# Editing a two-helix minibinder on lumazine synthase

The target was a eukaryotic 6,7-dimethyl-8-ribityllumazine synthase, an enzyme of riboflavin biosynthesis. Its sequence was:

Target: MAVKGLGQLDQNYDGSKLRVGIIHARWNRVIIDALVKGAIDRMLSLGVKEENIIVETVPGSFELPYGSKRFAEKQAKKGEPLDVVIPIGVLIKGSTMHFEYISDSTTQAIMNLQDKINIPVIFGLLTCLTEEQALARAGIDEGKTMHNHGEDWGAAAVEMATKFGANA

The binder was a 70-residue minibinder, which began as:

Starting design: GSTTYYFMSKLAEAFMPFYAEMSEILRKLKDEAQEAGDDESFKKLKEAQDKLFDAARALAREVKEAKEKQ

Predicted starting complex, target first:
């Protein structure tokens, strides 16, 4: 099957017992909101209950690794632990002289986060060369071959939480 | 035309910071309504956010399309 991205699931999943955390940056907000909506809509379609999708924000992508850790810890402390977390951010290469440095360090920190919080972490950080790429990956682009990447992250969250989460 | 891109870009420069602020306010109010068990307010706030998002998305698309025609 010649299917783009990670949107294709290997089996049917029932997300109705999952608690999902979304934590997202506030920069590039229309793109971020499109990605978040895509993730939420996909998870709802897989049975995740809206009241079990918990959303938090941080100022920017640099704050995603620490924010994600504390978000998961606070949820566990209140007796409502997350089964999976989706940190979502958008970094666009442009006039910033720190793009490559921030992109690399944030990516590594998010990758390592799973060992620190012991739940699946879905990689929702877009590192784009242009704003046009970011709009396209968020599904804001007219008639394009790629759909909203957030939908893929929603599907991955349900699969990873089901297969490898605390109740697996 | 090229002047379309200029004017739509100026509009986006003004609107997108406003959108970001309002989107965060609506998110917080939705959280408060949910914690209070106020399903009616939650629904209305979600509808307001959806309409605001649709406007922001449309503007982002218009700017991109105008840039491509420049």
């Amino acid at each position: 099957m010649a299917v783009k991205g990670l949107g294709q699931l290997d089996q049917n999943y029932d997300g109705s017992k999952l608690r999902v955390g979304i934590i997202h940056a506030r920069w590039n907000r229309v793109i971020i909101d499109a990605l978040v909506k895509g993730a939420i809509d996909r998870m709802l379609s897989l049975g995740v209950k809206e009241e079990n999708i918990i959303v938090e924000t941080v100022p920017g992508s640099f704050e995603l690794p620490y924010g994600s850790k504390r978000f998961a810890e606070k949820q566990a402390k209140k007796g409502e632990p997350l089964d999976v977390v989706i940190p979502i951010g958008v970094l666009i290469k442009g006039s910033t002289m720190h793009f490559e440095y921030i992109s690399d360090s944030t990516t590594q920190a998010i990758m390592n986060l799973q060992d620190k919080i012991n739940i699946p972490v879905i990689f929702g950080l877009l590192t784009c060369l242009t704003e046009e790429q970011a709009l396209a990956r968020a599904g804001i682009d007219e008639g394009k071959t790629m759909h909203n990447h957030g939908e893929d992250w929603g599907a991955a969250a349900v699969e990873m939480a089901t297969k490898f989460g605390a109740n697996a | 035309g090229s002047t379309t891109y200029y004017f739509m870009s100026k509009l986006a420069e003004a609107f997108m910071p406003f959108y970001a602020e309002m989107s965060e306010i609506l998110r917080k109010l939705k959280d408060e309504a949910q914690e209070a068990g106020d399903d009616e307010s939650f629904k209305k706030l979600k509808e307001a956010q959806d309409k605001l998002f649709d406007a922001a998305r449309a503007l982002a698309r218009e700017v991109k399309e105008a840039k491509e025609k420049q």

Two of the binder's helices lay against the target. Helix 1 ran along the target's R29, V30 and D33, where the binder's Y19 both packed and hydrogen-bonded to D33. Further along, the binder's E24 formed a salt bridge with the target's R29, and R27 hydrogen-bonded to the backbone of V55. Helix 2 set F53 against the target's V30, D33, A34 and K37, K46 against the acidic E50, and R57, R61 and K64 around the loop holding I140 and D141.

Both the structures and the effects described here are computational predictions, judged at the binding interface, and nothing was measured. Each variant was built from the incumbent, the best design so far, and its edits were kept only if it ranked better.

## 1. Y19→F / E24→R

Both edits fell on helix 1, and together they were predicted to be very harmful, so the incumbent stayed. Before them, Y19 packed on the target's R29, V30 and D33 and hydrogen-bonded to D33, while E24 paired with R29 and hydrogen-bonded to T57. The variant gave no reliable placement, so its new contacts could not be read. A likely reason is that phenylalanine lacks the hydroxyl that tyrosine offered D33, and that arginine put a positive charge near R29. The pair leaves their shares unknown.

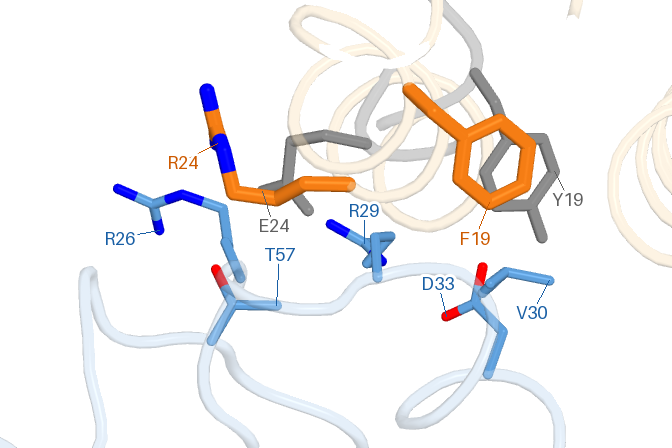
Y19→F / E24→R laid onto the earlier design's pose, with old side chains in gray, new ones in orange and the target's R26, R29, V30, D33 and T57 in blue. Throughout, dashed lines are the polar contacts of just the one model drawn; the text goes by what most predictions agree on, which may be fewer bonds.

## 2. D31→N / R57→V

With one edit on each helix, the modelled interface improved, and both edits were carried forward. D31 had made only marginal contact with the target's V55; N31 hydrogen-bonded to that residue's backbone. V57 touched V30 and I140 only lightly, where R57 had packed on I140. Nearby, the binder's R27 gained a salt bridge with the target's E56, while K64 lost its packing on E132 and L135. Perhaps removing a negative charge close to the acidic E56 helped, but the two edits were not separated.

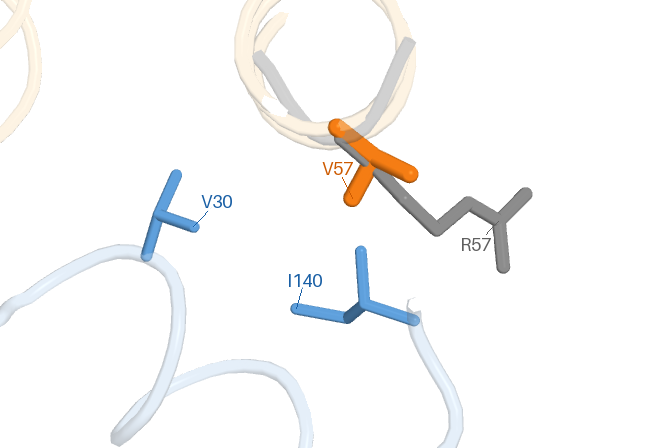
R57→V, shown with the target's V30 and I140.

## 3. N31→I / F53→Y

This variant was predicted to be very harmful, and neither edit was kept. In the incumbent, N31 held the backbone of the target's V55, and F53 packed on D33, A34 and K37. Afterwards the model offered no trustworthy pose. Isoleucine has no polar group with which to replace asparagine's hydrogen bond, which may be part of the explanation. The other edit merely added a hydroxyl to an aromatic ring, and its share of the loss cannot be told.

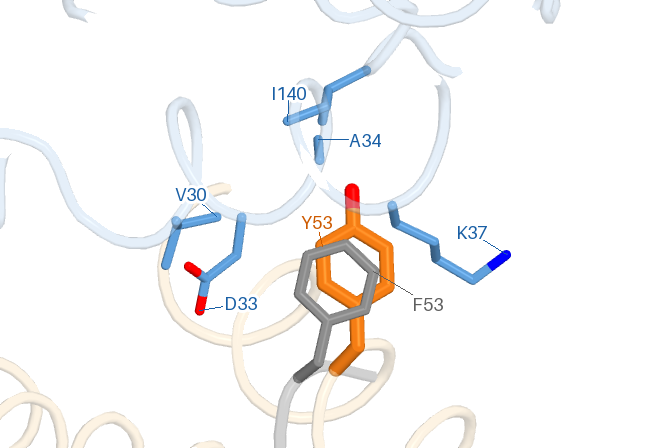
F53→Y, shown with the target's V30, D33, A34, K37 and I140.

## 4. F42→M / E65→W

Predicted affinity decreased, and the incumbent was unchanged. F42, on helix 2, had packed on the target's E50; M42 held no lasting contact. E65 had sat near E142, negative beside negative, yet the tryptophan that removed this clash of charge found no stable partner either. Elsewhere, the binder's S23 lost its hydrogen bond to R29, and Q34 lost its contacts with E50 and E51. Losing the flat aromatic ring at 42 is a plausible cause, though the tryptophan may have contributed.

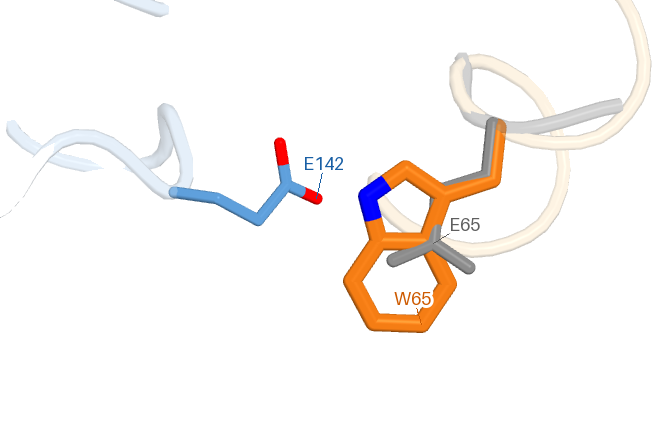
E65→W, shown with the target's E142.

## 5. R27→Y / A56→E

The modelled interface deteriorated severely, and both edits were dropped. R27 had been busy: it formed a salt bridge with the target's E56, hydrogen-bonded to the backbone of V55 and packed on V55, E56 and T57, despite lying near the like-charged R29. On helix 2, the small A56 had packed on V30. No dependable pose emerged for the variant. Tyrosine cannot supply arginine's positive charge, and glutamate put a larger, charged group beside a hydrophobic valine; either could have been to blame.

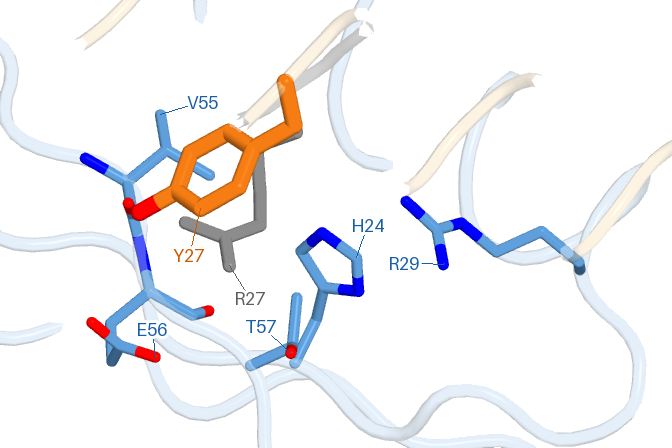
R27→Y laid onto the earlier design's pose, shown with the target's H24, R29, V55, E56 and T57.

## 6. R27→F / Q34→S

Here too the edits, both on helix 1, were predicted to be very harmful, and the incumbent remained. This time the contacts could be read. F27 still packed on the target's V55 and T57, but the salt bridge with E56 and the hydrogen bond to V55's backbone were gone. S34 no longer reached E50 or E51, which Q34 had touched. The binder's N31 and E35 also lost their bonds to V55 and K78. It seems that packing alone did not make up for the missing charge at 27, although the shorter serine may have added to the damage.

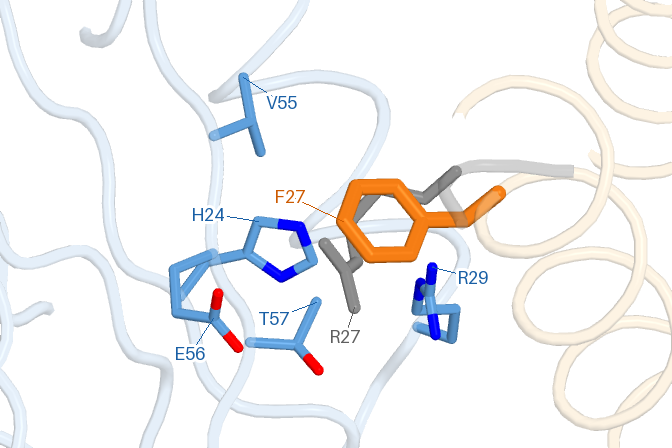
R27→F, shown with the target's H24, R29, V55, E56 and T57.

## 7. F42→Y / E65→N

Together these helix 2 edits were predicted to be harmless, leaving the interface about as good as before, so the incumbent stood. Y42 kept its packing on the target's E50 and added a hydrogen bond to it. N65 replaced a like-charge approach to E142 with a hydrogen bond. Against those gains, the binder's R27 lost packing on E56, Q34 lost the backbone of E50, and E35 lost its salt bridge with K78. The gains and losses may simply have balanced.

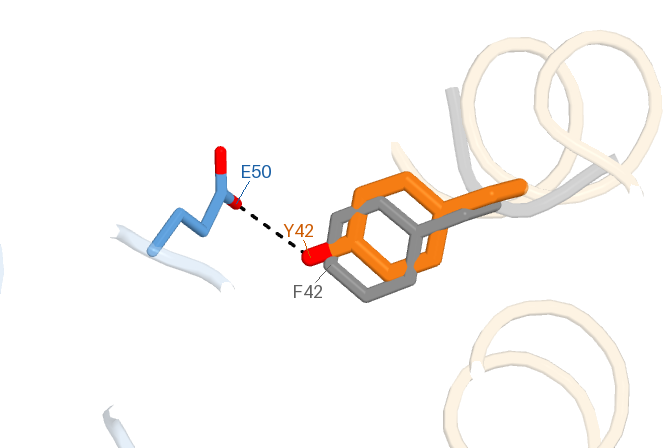
F42→Y, shown with the target's E50.

## 8. R27→A / K64→D

Predicted affinity decreased, and the incumbent was retained. A27 kept none of R27's contacts with the target's V55, E56 and T57. On helix 2, K64 had only brushed E132, L135 and D141, whereas D64 packed on E142 and hydrogen-bonded to its backbone. Even so, the binder's E24 lost its contacts with T57, and N31 lost the backbone of V55. Alanine is too short and too plain to do arginine's work, which probably mattered, but the effect of D64 was not isolated.

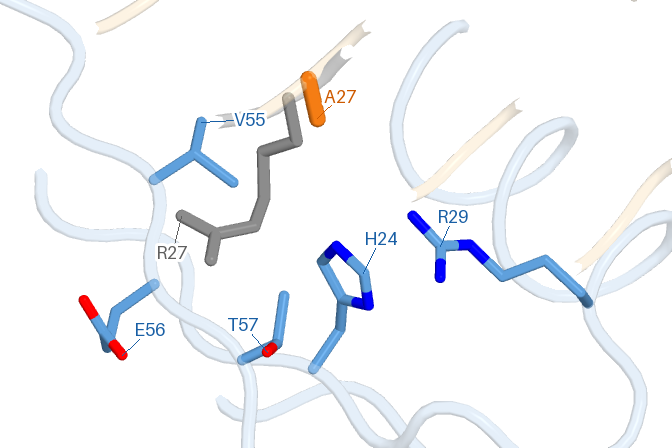
R27→A, shown with the target's H24, R29, V55, E56 and T57.

## 9. Y19→L / F42→Y

This combination was predicted to be very harmful, and it was set aside. Y19 had packed on the target's R29, V30 and D33 and hydrogen-bonded to D33, and F42 had packed on E50. The variant had no pose reliable enough to show what replaced them. Since F42→Y had been harmless beside a different partner, suspicion falls on leucine, which is greasy but cannot form tyrosine's hydrogen bond. That remains an inference, not an isolated result.

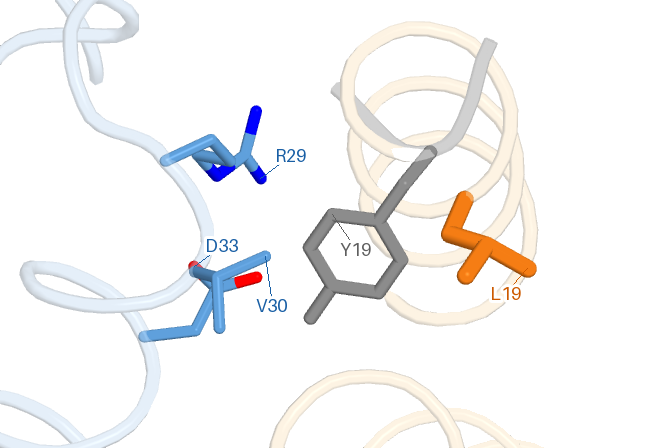
Y19→L, shown with the target's R29, V30 and D33.

## 10. E35→Q / K64→E

The modelled interface was essentially unchanged, so the incumbent kept its place. E35 had formed a salt bridge with the target's K78 while lying near the like-charged E80; Q35 made no stable contact. E64 packed on E132 and L135, but brought its negative charge close to E131 and E132. The binder's R27 also lost its contacts with E56. One reading is that E64's better packing was offset by repulsion. Whatever the balance, the salt bridge to K78 did not appear essential.

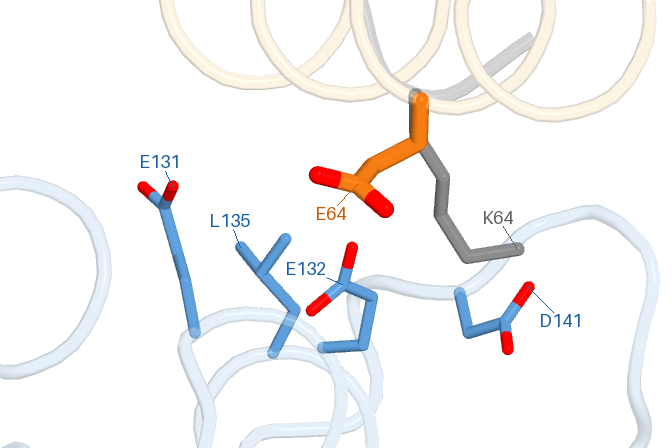
K64→E, shown with the target's E131, E132, L135 and D141.

## 11. F53→H / K64→L

The modelled interface improved, and both helix 2 edits joined the incumbent. F53 had packed on the target's D33, A34 and K37. H53 still packed there, on V30, D33 and A34, and added hydrogen bonds to the backbones of V30 and A34. L64 packed on L135 and D141, which K64 had scarcely met. The binder's R61 moved its hydrogen bonds to the backbones of G139 and D141, while R27 lost its contacts with E56. Histidine's mix of ring and polar groups may explain part of the gain; leucine's share is unresolved.

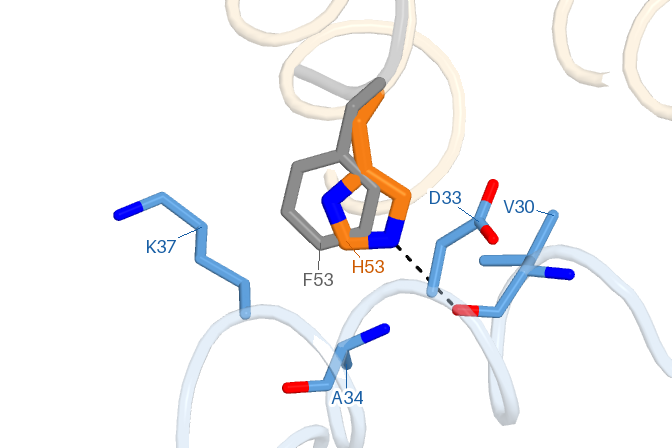
F53→H, shown with the target's V30, D33, A34 and K37.

## 12. S23→A / K46→R

These edits were predicted to be harmless, with no real change, and were not carried forward. S23, on helix 1, had hydrogen-bonded to the target's R29 and D33; A23 kept only the packing on R29. R46 preserved K46's salt bridge with E50, though not its packing. The binder's Q34 also lost its packing on E51. Keeping a positive charge opposite E50 may have helped the variant hold level, and S23's hydrogen bonds looked dispensable in this pairing.

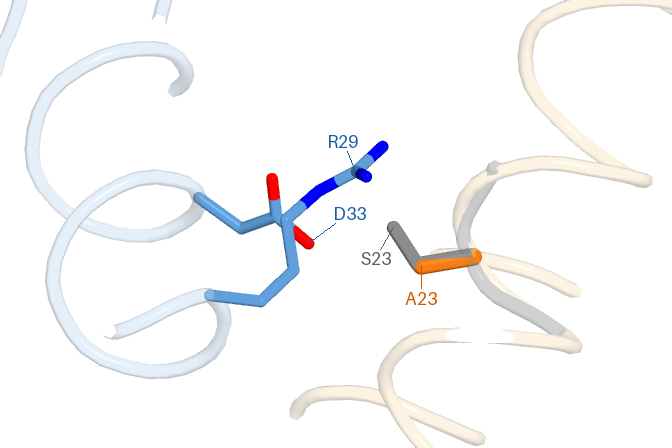
S23→A, shown with the target's R29 and D33.

## 13. S23→M / V57→M

Predicted affinity decreased sharply, and the incumbent was untouched. M23 packed on the target's D33 but gave up S23's hydrogen bonds and its packing on R29. M57 stayed on I140, as V57 had. The binder's R27 regained a salt bridge with E56, but Y19 lost packing on D33, Q49 lost its hydrogen bond to D33, and R61 lost the backbone of G139. Because the small alanine had been tolerated at 23, methionine's bulk is a likelier culprit there than the lost hydrogen bonds, although M57 could have shared in the harm.

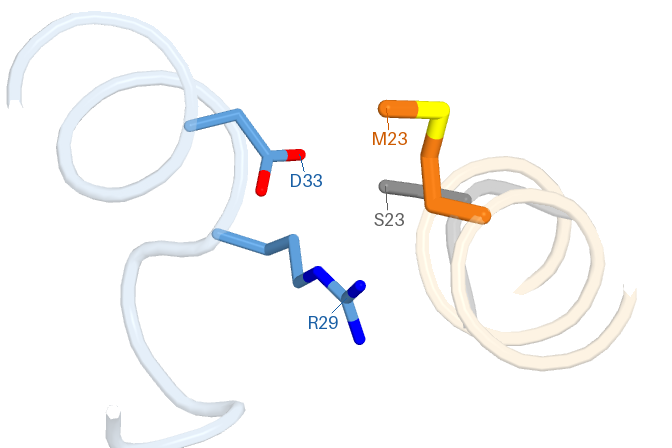
S23→M, shown with the target's R29 and D33.

## 14. F42→N / D50→E

The modelled interface deteriorated badly, and neither edit was kept. F42's packing on the target's E50 vanished, with N42 finding nothing stable in its place. The binder's own residue 50 had barely met the target's K37, and as glutamate it did not meet it at all. The binder's Q34 lost the backbone of the target's E50, and H53 lost that of A34. Asparagine is small and polar where a broad aromatic ring had been, which probably explains much of the loss.

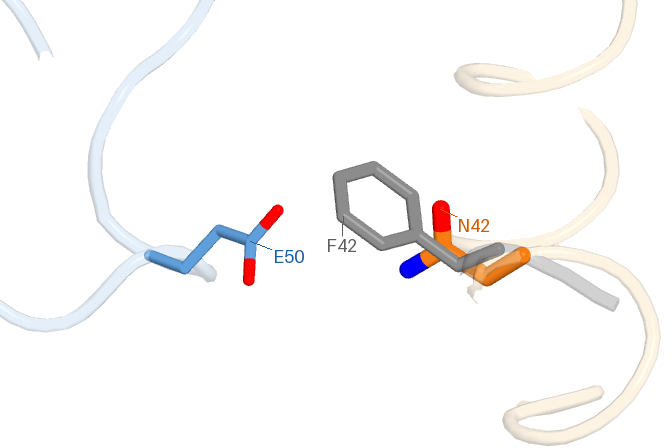
F42→N, shown with the target's E50.

## 15. A60→V / E68→A

On balance, this helix 2 pair was predicted to be harmless, and the incumbent continued unchanged. V60 packed on the target's L135 and I140, which A60 had only grazed. A68 removed a negative charge from the neighborhood of E142. Meanwhile the binder's R61 lost its packing on I140 and D141, and Q34 lost E51. The extra hydrophobic contact at 60 may have been paid for by the contacts lost next door.

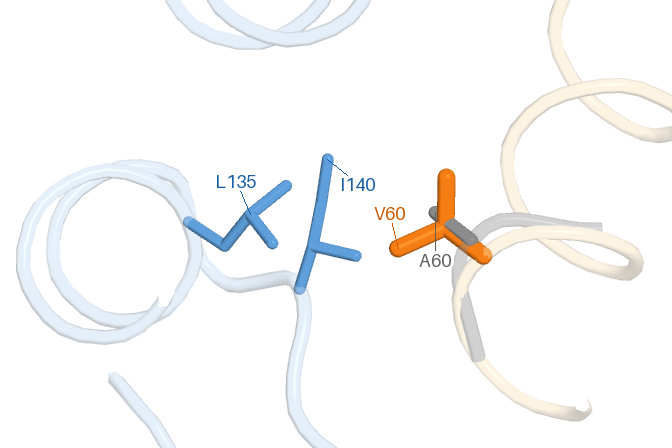
A60→V, shown with the target's L135 and I140.

## 16. V57→L / K67→N

Predicted affinity decreased, and the incumbent was kept. L57 packed on the target's I140 just as V57 had, but N67 lost K67's salt bridge with E132. The backbone of the binder's S23 gained a hydrogen bond to R29. In exchange, H53 lost the backbone of A34, R61 lost that of G139, and L64 lost packing on D141. The neutral asparagine could not restore the charge pairing with E132, a reasonable but unisolated explanation.

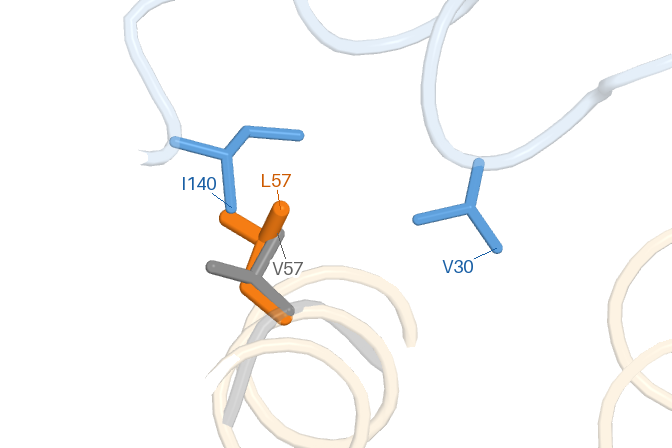
V57→L, shown with the target's V30 and I140.

## 17. F42→M / A60→L

The variant was predicted to be harmful, and its edits were discarded. M42 did pack on the target's E50 this time. L60 packed on V30, rather than grazing L135 and I140 as A60 had, and the neighboring R61 lost its packing on I140 and D141. The binder's Q34 gained a hydrogen bond to the backbone of E51. Leucine's greater size may have disturbed its surroundings, but methionine at 42 was again present, so the blame cannot be divided.

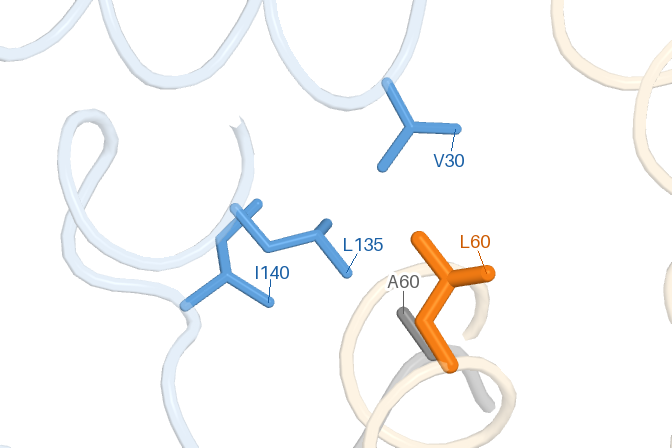
A60→L, shown with the target's V30, L135 and I140.

## 18. E24→D / L64→K

Both edits kept a familiar kind of chemistry, yet they were predicted to be very harmful, and the incumbent survived. D24 retained the salt bridge with the target's R29 but lost packing on R26 and the hydrogen bond to T57. K64 packed on E132 instead of on L135 and D141. The binder's R27 swung to H24 and D33, giving up V55's backbone and T57. Aspartate is shorter than glutamate, which may account for the missing contacts around 24; the share due to lysine is unknown.

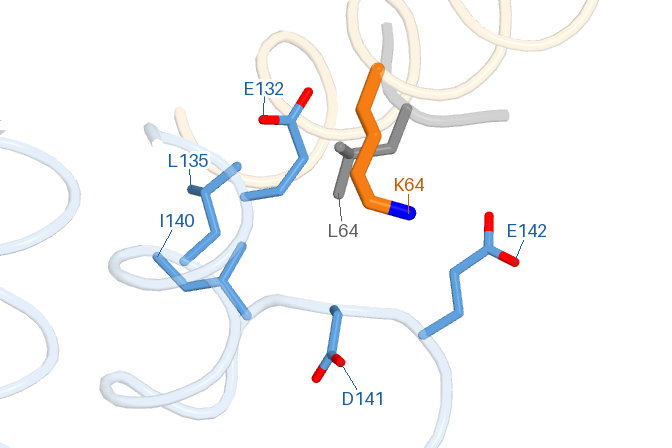
L64→K, shown with the target's E132, L135, I140, D141 and E142.

## 19. V57→R / A60→P

The modelled interface deteriorated severely, and the incumbent was left as it was. V57 had packed on the target's I140, while A60 had lightly touched L135 and I140. No credible pose remained from which to read replacements. Proline is a poor fit inside a helix, so it is the stronger suspect, especially as the starting design had carried arginine at 57. Still, the two edits were never tried apart.

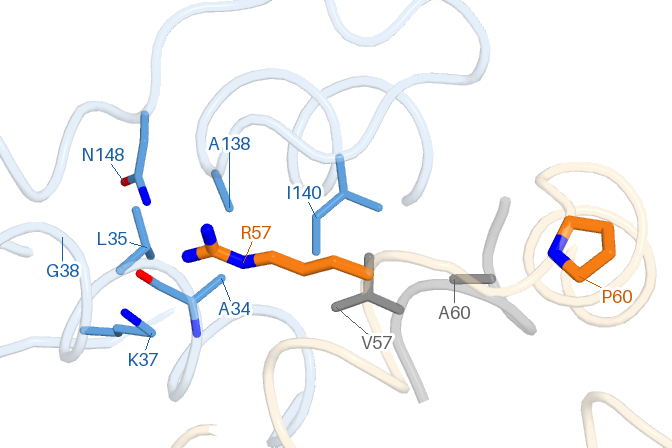
V57→R / A60→P laid onto the earlier design's pose, shown with the target's A34, L35, K37, G38, A138, I140 and N148.

## The final design

The overall best was the variant from the eleventh trial, carrying D31→N, R57→V, F53→H and K64→L. Its predicted gain over the starting design was large.

Final design: GSTTYYFMSKLAEAFMPFYAEMSEILRKLKNEAQEAGDDESFKKLKEAQDKLHDAAVALAREVLEAKEKQ

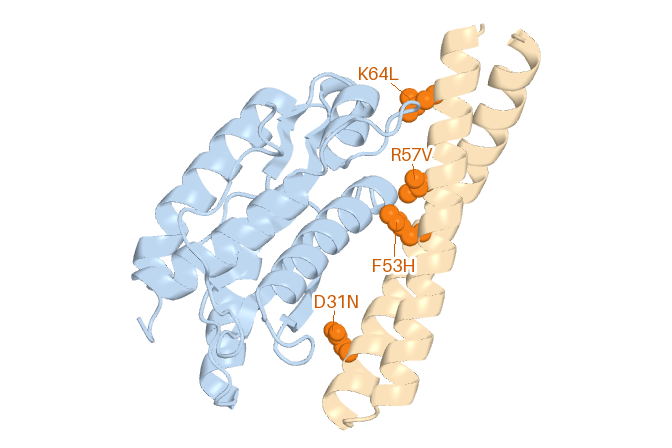
The whole final complex, with the target in pale blue, the binder in pale orange and the side chains that differ from the start as orange spheres.

## What this target wants from a binder

On helix 1, the predictions favor tyrosine at 19, to pack along the target's R29 and V30 while hydrogen-bonding to D33, and full-length glutamate at 24, to pair with R29 and reach T57. Every change at these two positions accompanied a large loss, though always with a partner edit. Position 27 favors arginine: tyrosine, phenylalanine and alanine all came with losses, even where phenylalanine kept its packing. Position 23 favors a small residue, and asparagine at 31 suits the backbone of V55.

On helix 2, position 42 favors an aromatic ring against E50; tyrosine was tolerated, while methionine and asparagine fared worse. A positive charge at 46 suits E50, and one at 67 suits E132. Histidine at 53 and leucine at 64 arrived together in a better design, so their credit is shared. Valine at 57 is the best-supported choice beside I140, and position 60 favors alanine or valine.

The predictions advise against bulk at 23, loss of positive charge at 27, and proline within helix 2. They are more relaxed about 35, 65 and 68, where some edits proved harmless in combination. Because every variant paired two edits, these preferences are best treated as hypotheses to test one at a time.